Designing a minibinder for a LuxR C-terminal-related transcriptional regulator

The target was a LuxR C-terminal-related transcriptional regulator from Bacteroidota: MKINTVGFDFYETLPLEDRKDYSISYDFHLTNNEGKLILINQKLTPIFLTEEGKIWKAICLVSLSTQQHAGNIIIQRNRYNETYKYDLSSCCWKRIEKIALSDREKEILRYSIRGYSINEISEKLFISSDTVKFHRRKLFEKLEVSNISEAISYASQNELI

The starting design was a minibinder of 82 residues: MKLVIKLKTLSGKIIEVELEPKEIDEDYDYEPPEFIDLNGELLGIEILYSGGDSDFSEEEEKKIAEAINNDGYEVLSIKVIN

Folding the sequences together gives this model.
């Protein structure tokens, strides 16, 4: 079963005026120039559609996947909390809920992306370094990650910030 | 024609990429682009079109920038080179 076929079948069910708001992403393996197998996330975002609702122009963004397996076929409405994941076992789309970060968790993540240390974040937010560590640990628990590098990678691929 | 996109990655690194738009089939029978390894945060960008028209207007350039910005990257400029 082709991943593109499943995503495009869903896309065809959307009202024409809304289709431009949805992107399709999936994970697949690619062999790099050194012959190494790497897991890639590809996200296709339509820019312009024809009057018939077919893709005329689009952008494709490619990054390293944070997932463990190929697939993970997702349709997401940009700037909305509306995300669907294709379940291969049941052959149907399921709406999934994005992870909700608190305001403190978002602030800490944003400063961490900029390269700020715990002490620097503490100064920027006017809270103790122990409080920063507490929120950072809760952030890690919510994202099911073990370090800040994984949290940043997860957040960028899942638009949490 | 080519697009030259200058952007700022999530870590603050400034990169510039030169892209030649790739024509795709209406049935999405396209392949992923050959990679431009930009950094560990964003490995590649490809601009796709159909119907033989690869030209991009100022409005379309803004929509490309919005798409990249929605992924958390800051677009600094887009230029079209003919």
């Amino acid at each position: 079963m082709k991943i593109n076929t499943v995503g495009f079948d869903f896309y065809e069910t959307l009202p024409l005026e809304d289709r431009k708001d949805y992107s399709i992403s999936y994970d697949f393996h690619l062999t790099n120039n050194e012959g190494k197998l790497i897991l890639i996330n590809q996200k296709l975002t339509p820019i312009f559609l024809t009057e018939e609702g077919k893709i005329w122009k689009a952008i494709c963004l490619v990054s390293l996947s944070t997932q463990q397996h190929a697939g993970n076929i997702i349709i997401q409405r940009n700037r909305y909390n509306e995300t669907y994941k294709y379940d291969l076992s049941s052959c149907c789309w399921k709406r999934i809920e994005k992870i909700a970060l608190s305001d403190r968790e978002k602030e800490i993540l944003r400063y961490s992306i900029r390269g700020y240390s715990i002490n620097e974040i503490s100064e920027k937010l006017f809270i103790s370094s122990d409080t920063v560590k507490f929120h950072r640990r809760k952030l890690f628990e919510k994202l099911e990650v073990s370090n800040i590098s994984e949290a940043i990678s997860y957040a960028s691929q899942n638009e949490l910030i | 024609m080519k697009l030259v996109i200058k952007l700022k990655t999530l870590s603050g690194k400034i990169i510039e990429v030169e892209l030649e738009p790739k024509e795709i089939d209406e049935d999405y029978d396209y392949e992923p682009p050959e990679f431009i390894d930009l950094n560990g945060e964003l490995l590649g960008i490809e601009i796709l079109y159909s119907g033989g028209d690869s030209d991009f207007s100022e409005e379309e350039e803004k929509k490309i920038a919005e798409a990249i910005n929605n992924d958390g990257y800051e677009v600094l400029s887009i230029k079209v080179i003919n």

At the site, the binder's third strand paired with a target strand through backbone hydrogen bonds to target Trp56, Ala58, Cys60 and Val62. The binder's first helix covered target Ile47, Phe48, Ile59 and Leu61, with salt bridges to target Lys43 and Lys57. Every structure here was predicted, and every verdict on binding was computed from those models, with nothing measured. All mutations were in the binder, and each candidate was built from and compared with the best design so far.

1. The first candidate had leucine in place of Phe56, which lay against target Lys57, and methionine in place of Glu60, which touched target Phe48 and formed a salt bridge with that lysine. Predicted affinity was about the same. Met60 rested on target Ile47, Phe48 and Lys57, while binder Asp53 took over the salt bridge, perhaps compensating for the missing glutamate.

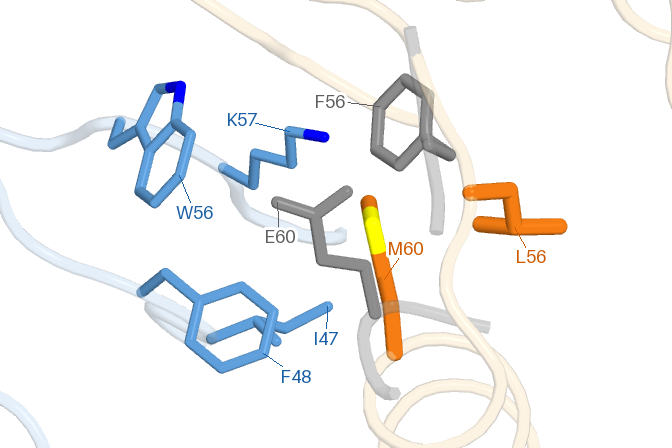
Methionine in place of Glu60 and leucine in place of Phe56, with old side chains gray, new ones orange, and target Ile47, Phe48, Trp56 and Lys57 blue. These views use one predicted model apiece and draw its polar contacts as dashes; some don't hold up in repeat predictions, and the text doesn't count them.

2. Next came glutamate in place of Tyr28, which grazed target Asn4, and proline in place of Ser50, which hydrogen-bonded to the backbone of target Ile55 and Trp56. The prediction hardly moved. Glu28 found no lasting partner. Pro50, lacking an amide hydrogen and a hydroxyl, lost the hydrogen bonds but leaned on target Trp56, possibly an even trade.

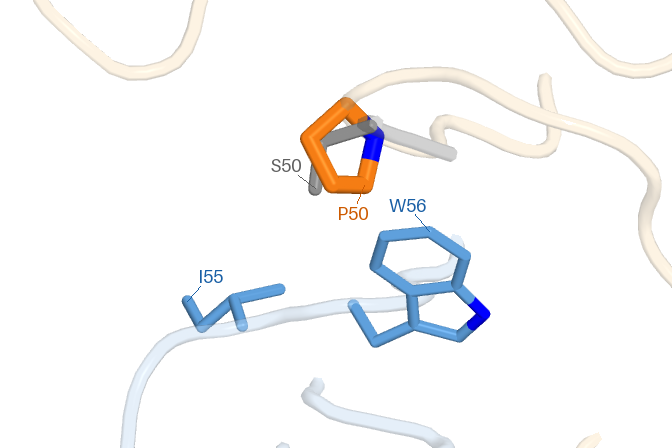
Proline in place of Ser50, beside target Ile55 and Trp56.

3. A binder loop received histidine in place of Asp27, which had no steady partner, and phenylalanine in place of Tyr28, which only brushed target Asn4. This candidate was predicted to bind better and became the best design so far. Both new residues hydrogen-bonded through their backbones to target Asn4, and Phe28 settled among target Phe8, Leu44, Ile55 and Ala58. A ring without a hydroxyl plausibly suited this nonpolar patch, though neither mutation was tested alone.

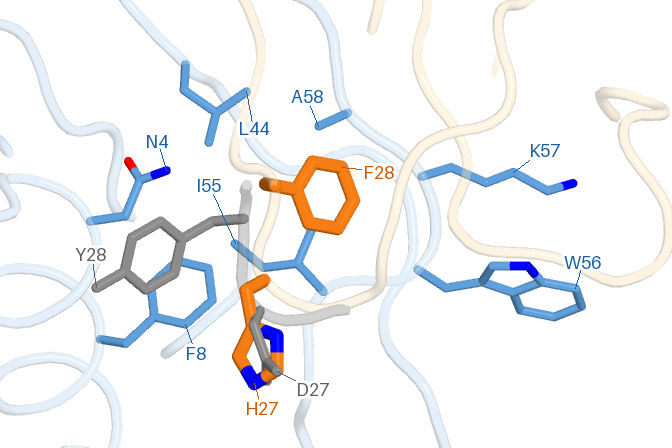
Histidine in place of Asp27 and phenylalanine in place of Tyr28, near target Asn4, Phe8, Leu44, Ile55 and Ala58.

4. The pairing strand took leucine in place of Ile45, valine in place of Glu46 and tryptophan in place of Leu48. Ile45 had touched target Ile59 and Leu61, and the others had paired with the backbone of target Cys60 and Ala58, respectively. Predicted affinity was lower. The pairing survived and Trp48 reached target Cys60, but Leu45 lost target Ile59, and binder Phe28 and Tyr30 left target Ala58 and Cys60. The bulky indole may have crowded the loop aside.

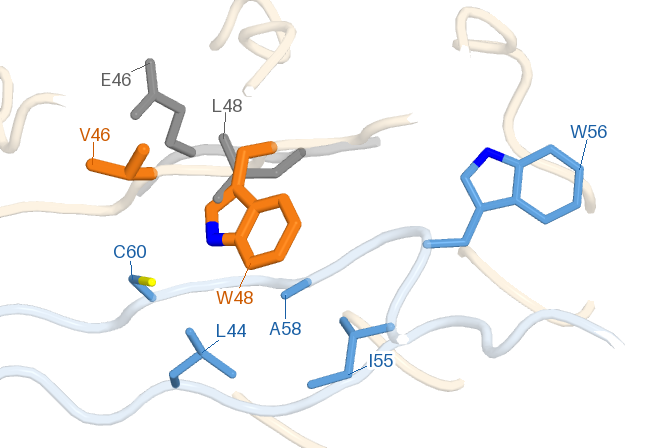
Tryptophan in place of Leu48 and valine in place of Glu46, with target Leu44, Ile55, Trp56, Ala58 and Cys60.

5. This candidate carried valine in place of Leu42, a loop residue resting on target Leu64, and proline in place of Asp53, which skimmed target Trp56 and Lys57. There was no clear predicted gain or loss. Val42 touched target Ser63 and Leu64, and Pro53 stayed at the margin, suggesting that both positions were tolerant.

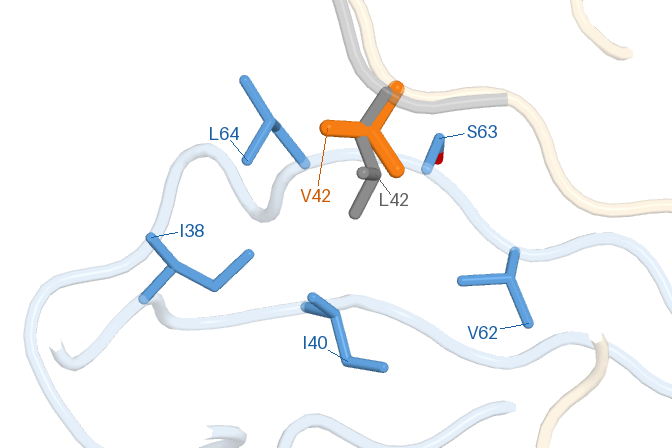
Valine in place of Leu42, near target Ile38, Ile40, Ser63 and Leu64.

6. Methionine went in place of Gly44, whose backbone paired with target Val62, and tyrosine in place of Ile64, a helix residue against target Ile47. Predicted binding stayed level. Met44 added side-chain contact with target Val62, and Tyr64 extended to target Ile59. Losses elsewhere may have offset these additions, as binder Pro33 left target Val62 and binder Phe28 left target Phe8.

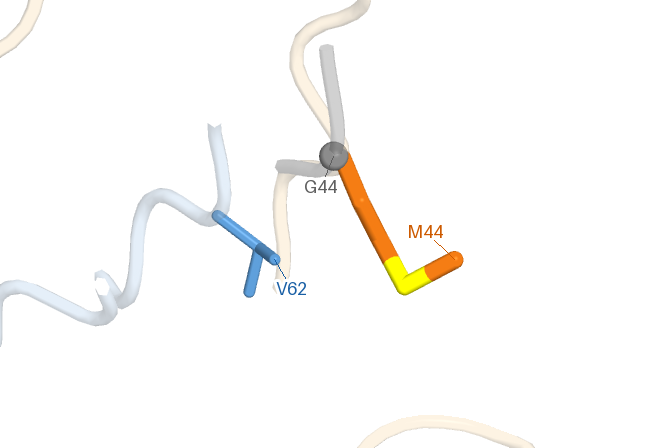
Methionine in place of Gly44, beside target Val62.

7. Here the mutations were valine in place of Asp29, isoleucine in place of Glu46 and glutamate in place of Asp53. Asp29 had formed a salt bridge with target Lys2, Glu46 had paired with target Cys60, and Asp53 had grazed target Trp56 and Lys57. Together they were predicted to destabilize the complex. Ile46 kept the pairing and Glu53 stayed peripheral, but the salt bridge vanished and binder Tyr30 came off target Cys60. The cost may have come from several small disturbances.

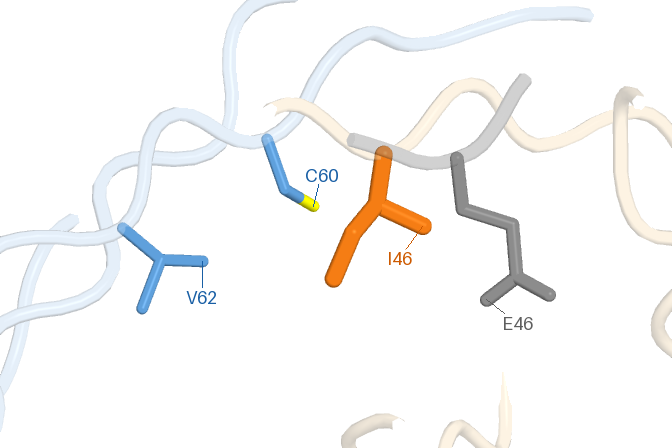
Isoleucine in place of Glu46, with target Cys60 and Val62.

8. The next candidate had valine in place of Phe28, which covered target Phe8, Leu44, Ile55 and Ala58, and asparagine in place of Leu42, which touched target Leu64. It was predicted to bind about equally well. Val28 made a backbone hydrogen bond with target Ile55 and nestled against it and Trp56, while Asn42 still met target Leu64. The loop apparently adjusted to a smaller nonpolar residue, with binder Tyr30 now bonding to target Asn4.

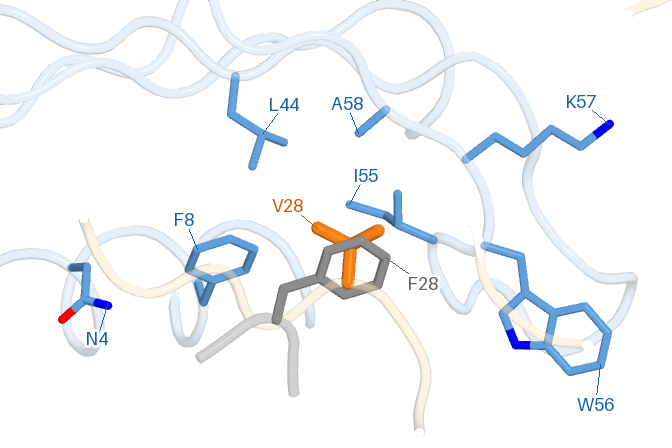
Valine in place of Phe28, among target Asn4, Phe8, Leu44, Ile55, Trp56 and Ala58.

9. Tyrosine was tried both in place of Leu42, next to target Leu64, and in place of Glu60, which touched target Ile47 and Phe48 and formed a salt bridge with Lys57. Predicted affinity changed little. Tyr42 hydrogen-bonded to target Asn32 and spread over Ile38, Ile40 and Leu64. Tyr60 kept the same neighbours without the salt bridge, so losses around the helix may have cancelled the added contact.

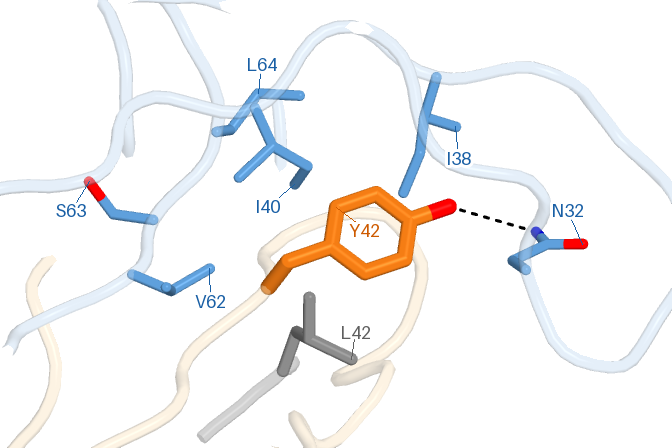
Tyrosine in place of Leu42, with target Asn32, Ile38, Ile40 and Leu64.

10. Then came phenylalanine in place of Tyr30, which hydrogen-bonded to target Gln42 and lay against it and Cys60, and leucine in place of Gly44, the backbone partner of target Val62. The predicted effect was neutral. Phe30 stayed on target Cys60 and bonded to Gln42 through its backbone, suggesting that the hydroxyl was dispensable. The new leucine touched target Val62 as binder Pro33 left it.

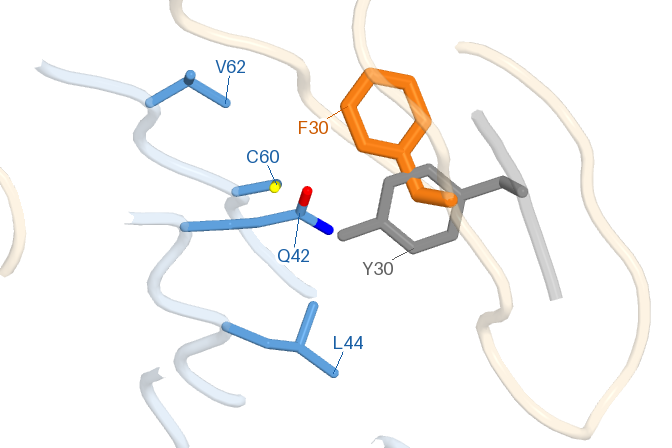
Phenylalanine in place of Tyr30, near target Gln42, Leu44, Cys60 and Val62.

11. This candidate put tyrosine in place of Leu48, which paired with target Ala58, and leucine in place of Gly72, a loop residue just reaching target Ser156. The predicted loss was large. The binder could not be placed reliably, so there were no contacts to explain it. An aromatic ring at position 48 may again have been too bulky, or the loop may have needed glycine's flexibility.

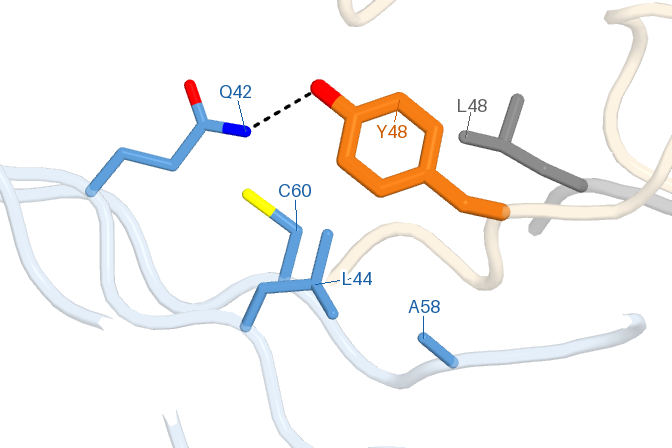
Tyrosine in place of Leu48, with target Gln42, Leu44, Ala58 and Cys60.

12. Methionine was introduced in place of Pro32, which sat against the target's own Phe28, and tyrosine in place of Glu46, which paired with target Cys60. The candidate was predicted to bind worse. Tyr46 kept the pairing and reached target Val62, but Met32 had no stable contact, the binder shifted, and its Phe28 withdrew from target Asn4, Ile55 and Ala58. Proline's rigidity may have helped to position the loop.

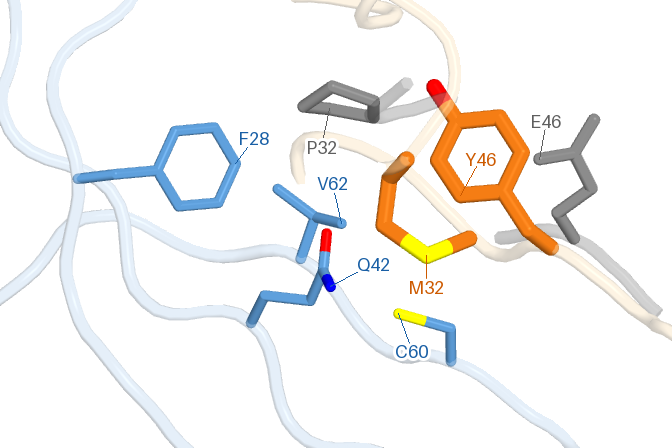
Tyrosine in place of Glu46 and methionine in place of Pro32, near target Phe28, Gln42, Cys60 and Val62.

13. Next were isoleucine in place of His27, glycine in place of Leu42 and tyrosine in place of Gly44. His27 and Gly44 had made backbone hydrogen bonds to target Asn4 and Val62, respectively, and Leu42 had touched target Leu64. Predicted affinity was higher, making this the best design so far. Ile27 occupied target Leu44, Ile55 and Ala58, while binder Phe28 moved toward target Tyr11. Tyr44 lay on target Val62, Gly42 made little contact, and binder Phe35 gained backbone pairing with target Thr31. Fuller coverage of nonpolar surface probably helped, though the credit could not be divided.

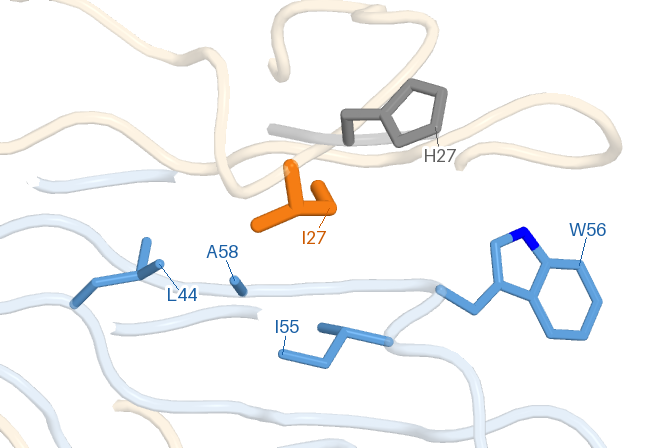
Isoleucine in place of His27, with the old binder overlaid on the new pose, beside target Leu44, Ile55, Trp56 and Ala58.

14. The following candidate had aspartate in place of Ile27, glycine in place of Tyr44 and serine in place of Asp71. Ile27 had covered the patch around target Ile55, Tyr44 had covered target Val62, and Asp71 had formed a salt bridge with target Lys43 near the like-charged Glu159. The result was a predicted loss. Asp27 had no lasting contact, Gly44 kept only its backbone pairing, and Ser71 bonded through its backbone to target Ser156. Lost nonpolar contact and the missing salt bridge could each have contributed.

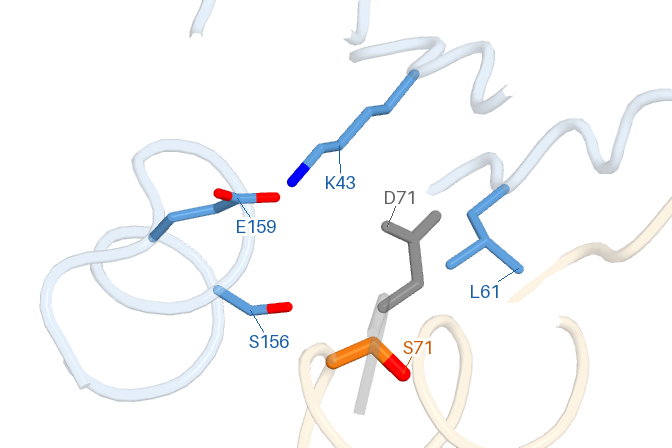
Serine in place of Asp71, with target Lys43, Leu61, Ser156 and Glu159.

15. The loop then took leucine in place of Ile27, which touched target Leu44, Ile55 and Ala58, and lysine in place of Phe28, which touched target Gly7, Phe8, Tyr11 and Ile55. Predicted affinity was far lower. The binder adopted a different pose, with neither new residue holding on to the target. The cost of burying a charge in this nonpolar patch was a likely cause, although leucine's different shape may also have mattered.

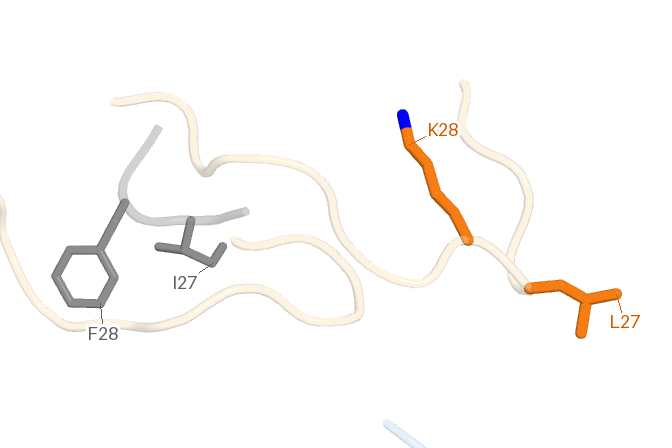
Lysine in place of Phe28 and leucine in place of Ile27, with the old binder overlaid on the new pose and no target residue near enough to draw.

16. Glycine went in place of Tyr44, which rested on target Val62, and isoleucine in place of Ser50, which paired with target Trp56. These mutations were predicted to destabilize the complex. Both positions kept their backbone bonds, and Ile50 added contact with target Trp56. However, binder Tyr30 and Pro32 lost target Gln42 and Val62, and binder Ile36 lost its bond to target Thr31, hinting that Tyr44 had supported the loop.

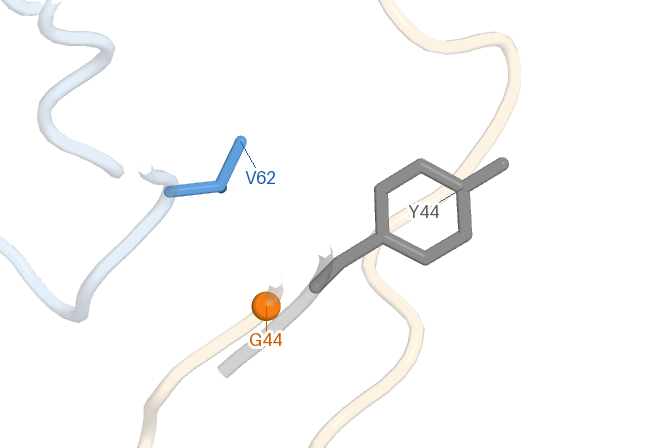
Glycine in place of Tyr44, beside target Val62.

17. This candidate combined glutamate in place of Tyr30, which lay on target Gln42 and Cys60, with valine in place of Ile68, a helix residue on target Ile59 and Leu61. It was predicted to bind far worse. Glu30 found no steady partner, and the binder shifted, carrying Val68 to target Ile40, Val62, Ser63 and Leu64. Exchanging a ring for a charge may have released the loop, and the shorter helix side chain may have contributed.

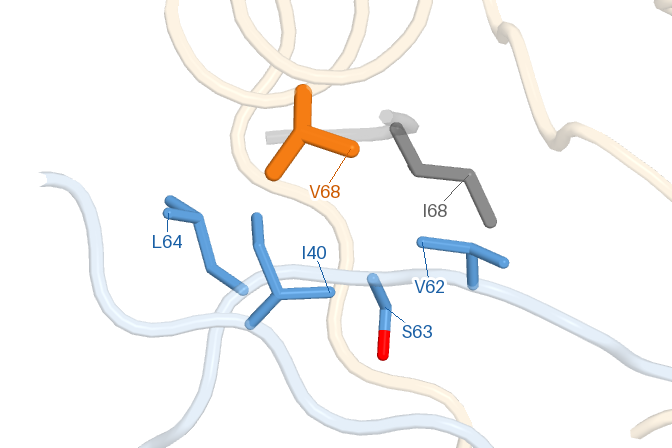
Valine in place of Ile68, with the old binder overlaid on the new pose, near target Ile40, Val62, Ser63 and Leu64.

18. Leucine was tried in place of Phe35, which paired with target Thr31 and touched it and Asn32, along with glutamate in place of Gly52, which brushed target Trp56. Predicted affinity was essentially unchanged. Leu35 kept its hold on target Thr31, and the Glu52 backbone bonded to target Trp56. At position 35, the backbone seemed to matter more than the ring.

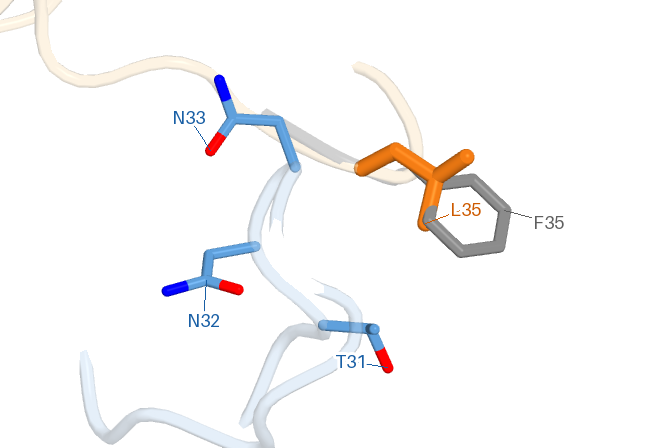
Leucine in place of Phe35, beside target Thr31, Asn32 and Asn33.

The best design overall was candidate 13, which was predicted to bind far better than the start: MKLVIKLKTLSGKIIEVELEPKEIDEIFDYEPPEFIDLNGEGLYIEILYSGGDSDFSEEEEKKIAEAINNDGYEVLSIKVIN

It carried isoleucine in place of Asp27, phenylalanine in place of Tyr28, glycine in place of Leu42 and tyrosine in place of Gly44, and its interface was modelled with confidence.

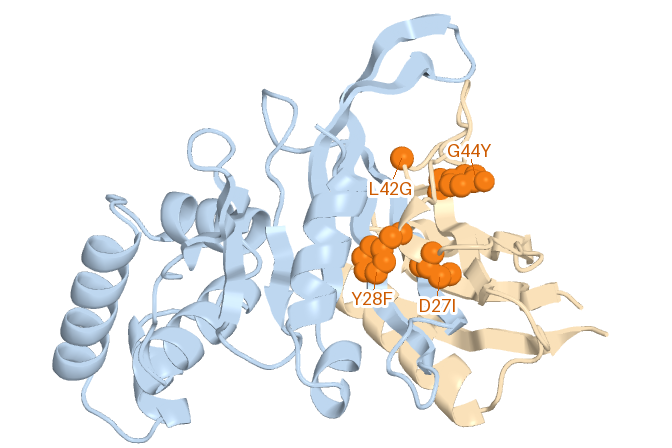
The whole final complex, with the target pale blue, the binder pale orange and the side chains that differ from the start as orange spheres.

In sum, the predictions favored a binder strand, positions 44 to 50, paired with the target backbone from Trp56 to Val62. Binder Ile45, Ile47, Ile64 and Ile68 supplied nonpolar cover for target Ile47, Ile59 and Leu61, flanked by salt bridges from binder Glu60 and Asp71, of which the first appeared replaceable. They also favored a hydrophobic binder loop, with isoleucine at 27 and a nonpolar residue at 28 for the patch around target Phe8 and Ile55, an aromatic ring at 30 against target Cys60, proline at 32, and backbone pairing at 35 and 36. Tyrosine at binder position 44, over target Val62, belonged to the best combination, while positions 42 and 53 accepted varied side chains.

The predictions argued against charge at binder positions 27, 28 and 30 once the loop was seated, aromatic bulk at 48, hydrophobic replacements for Glu46, and removal of Pro32 or Tyr44. Each of those warnings came from mutations made in combination. Added contact alone was often not enough, and the predicted gains came when nonpolar loop residues reached the target's nonpolar patch while the strand pairing held.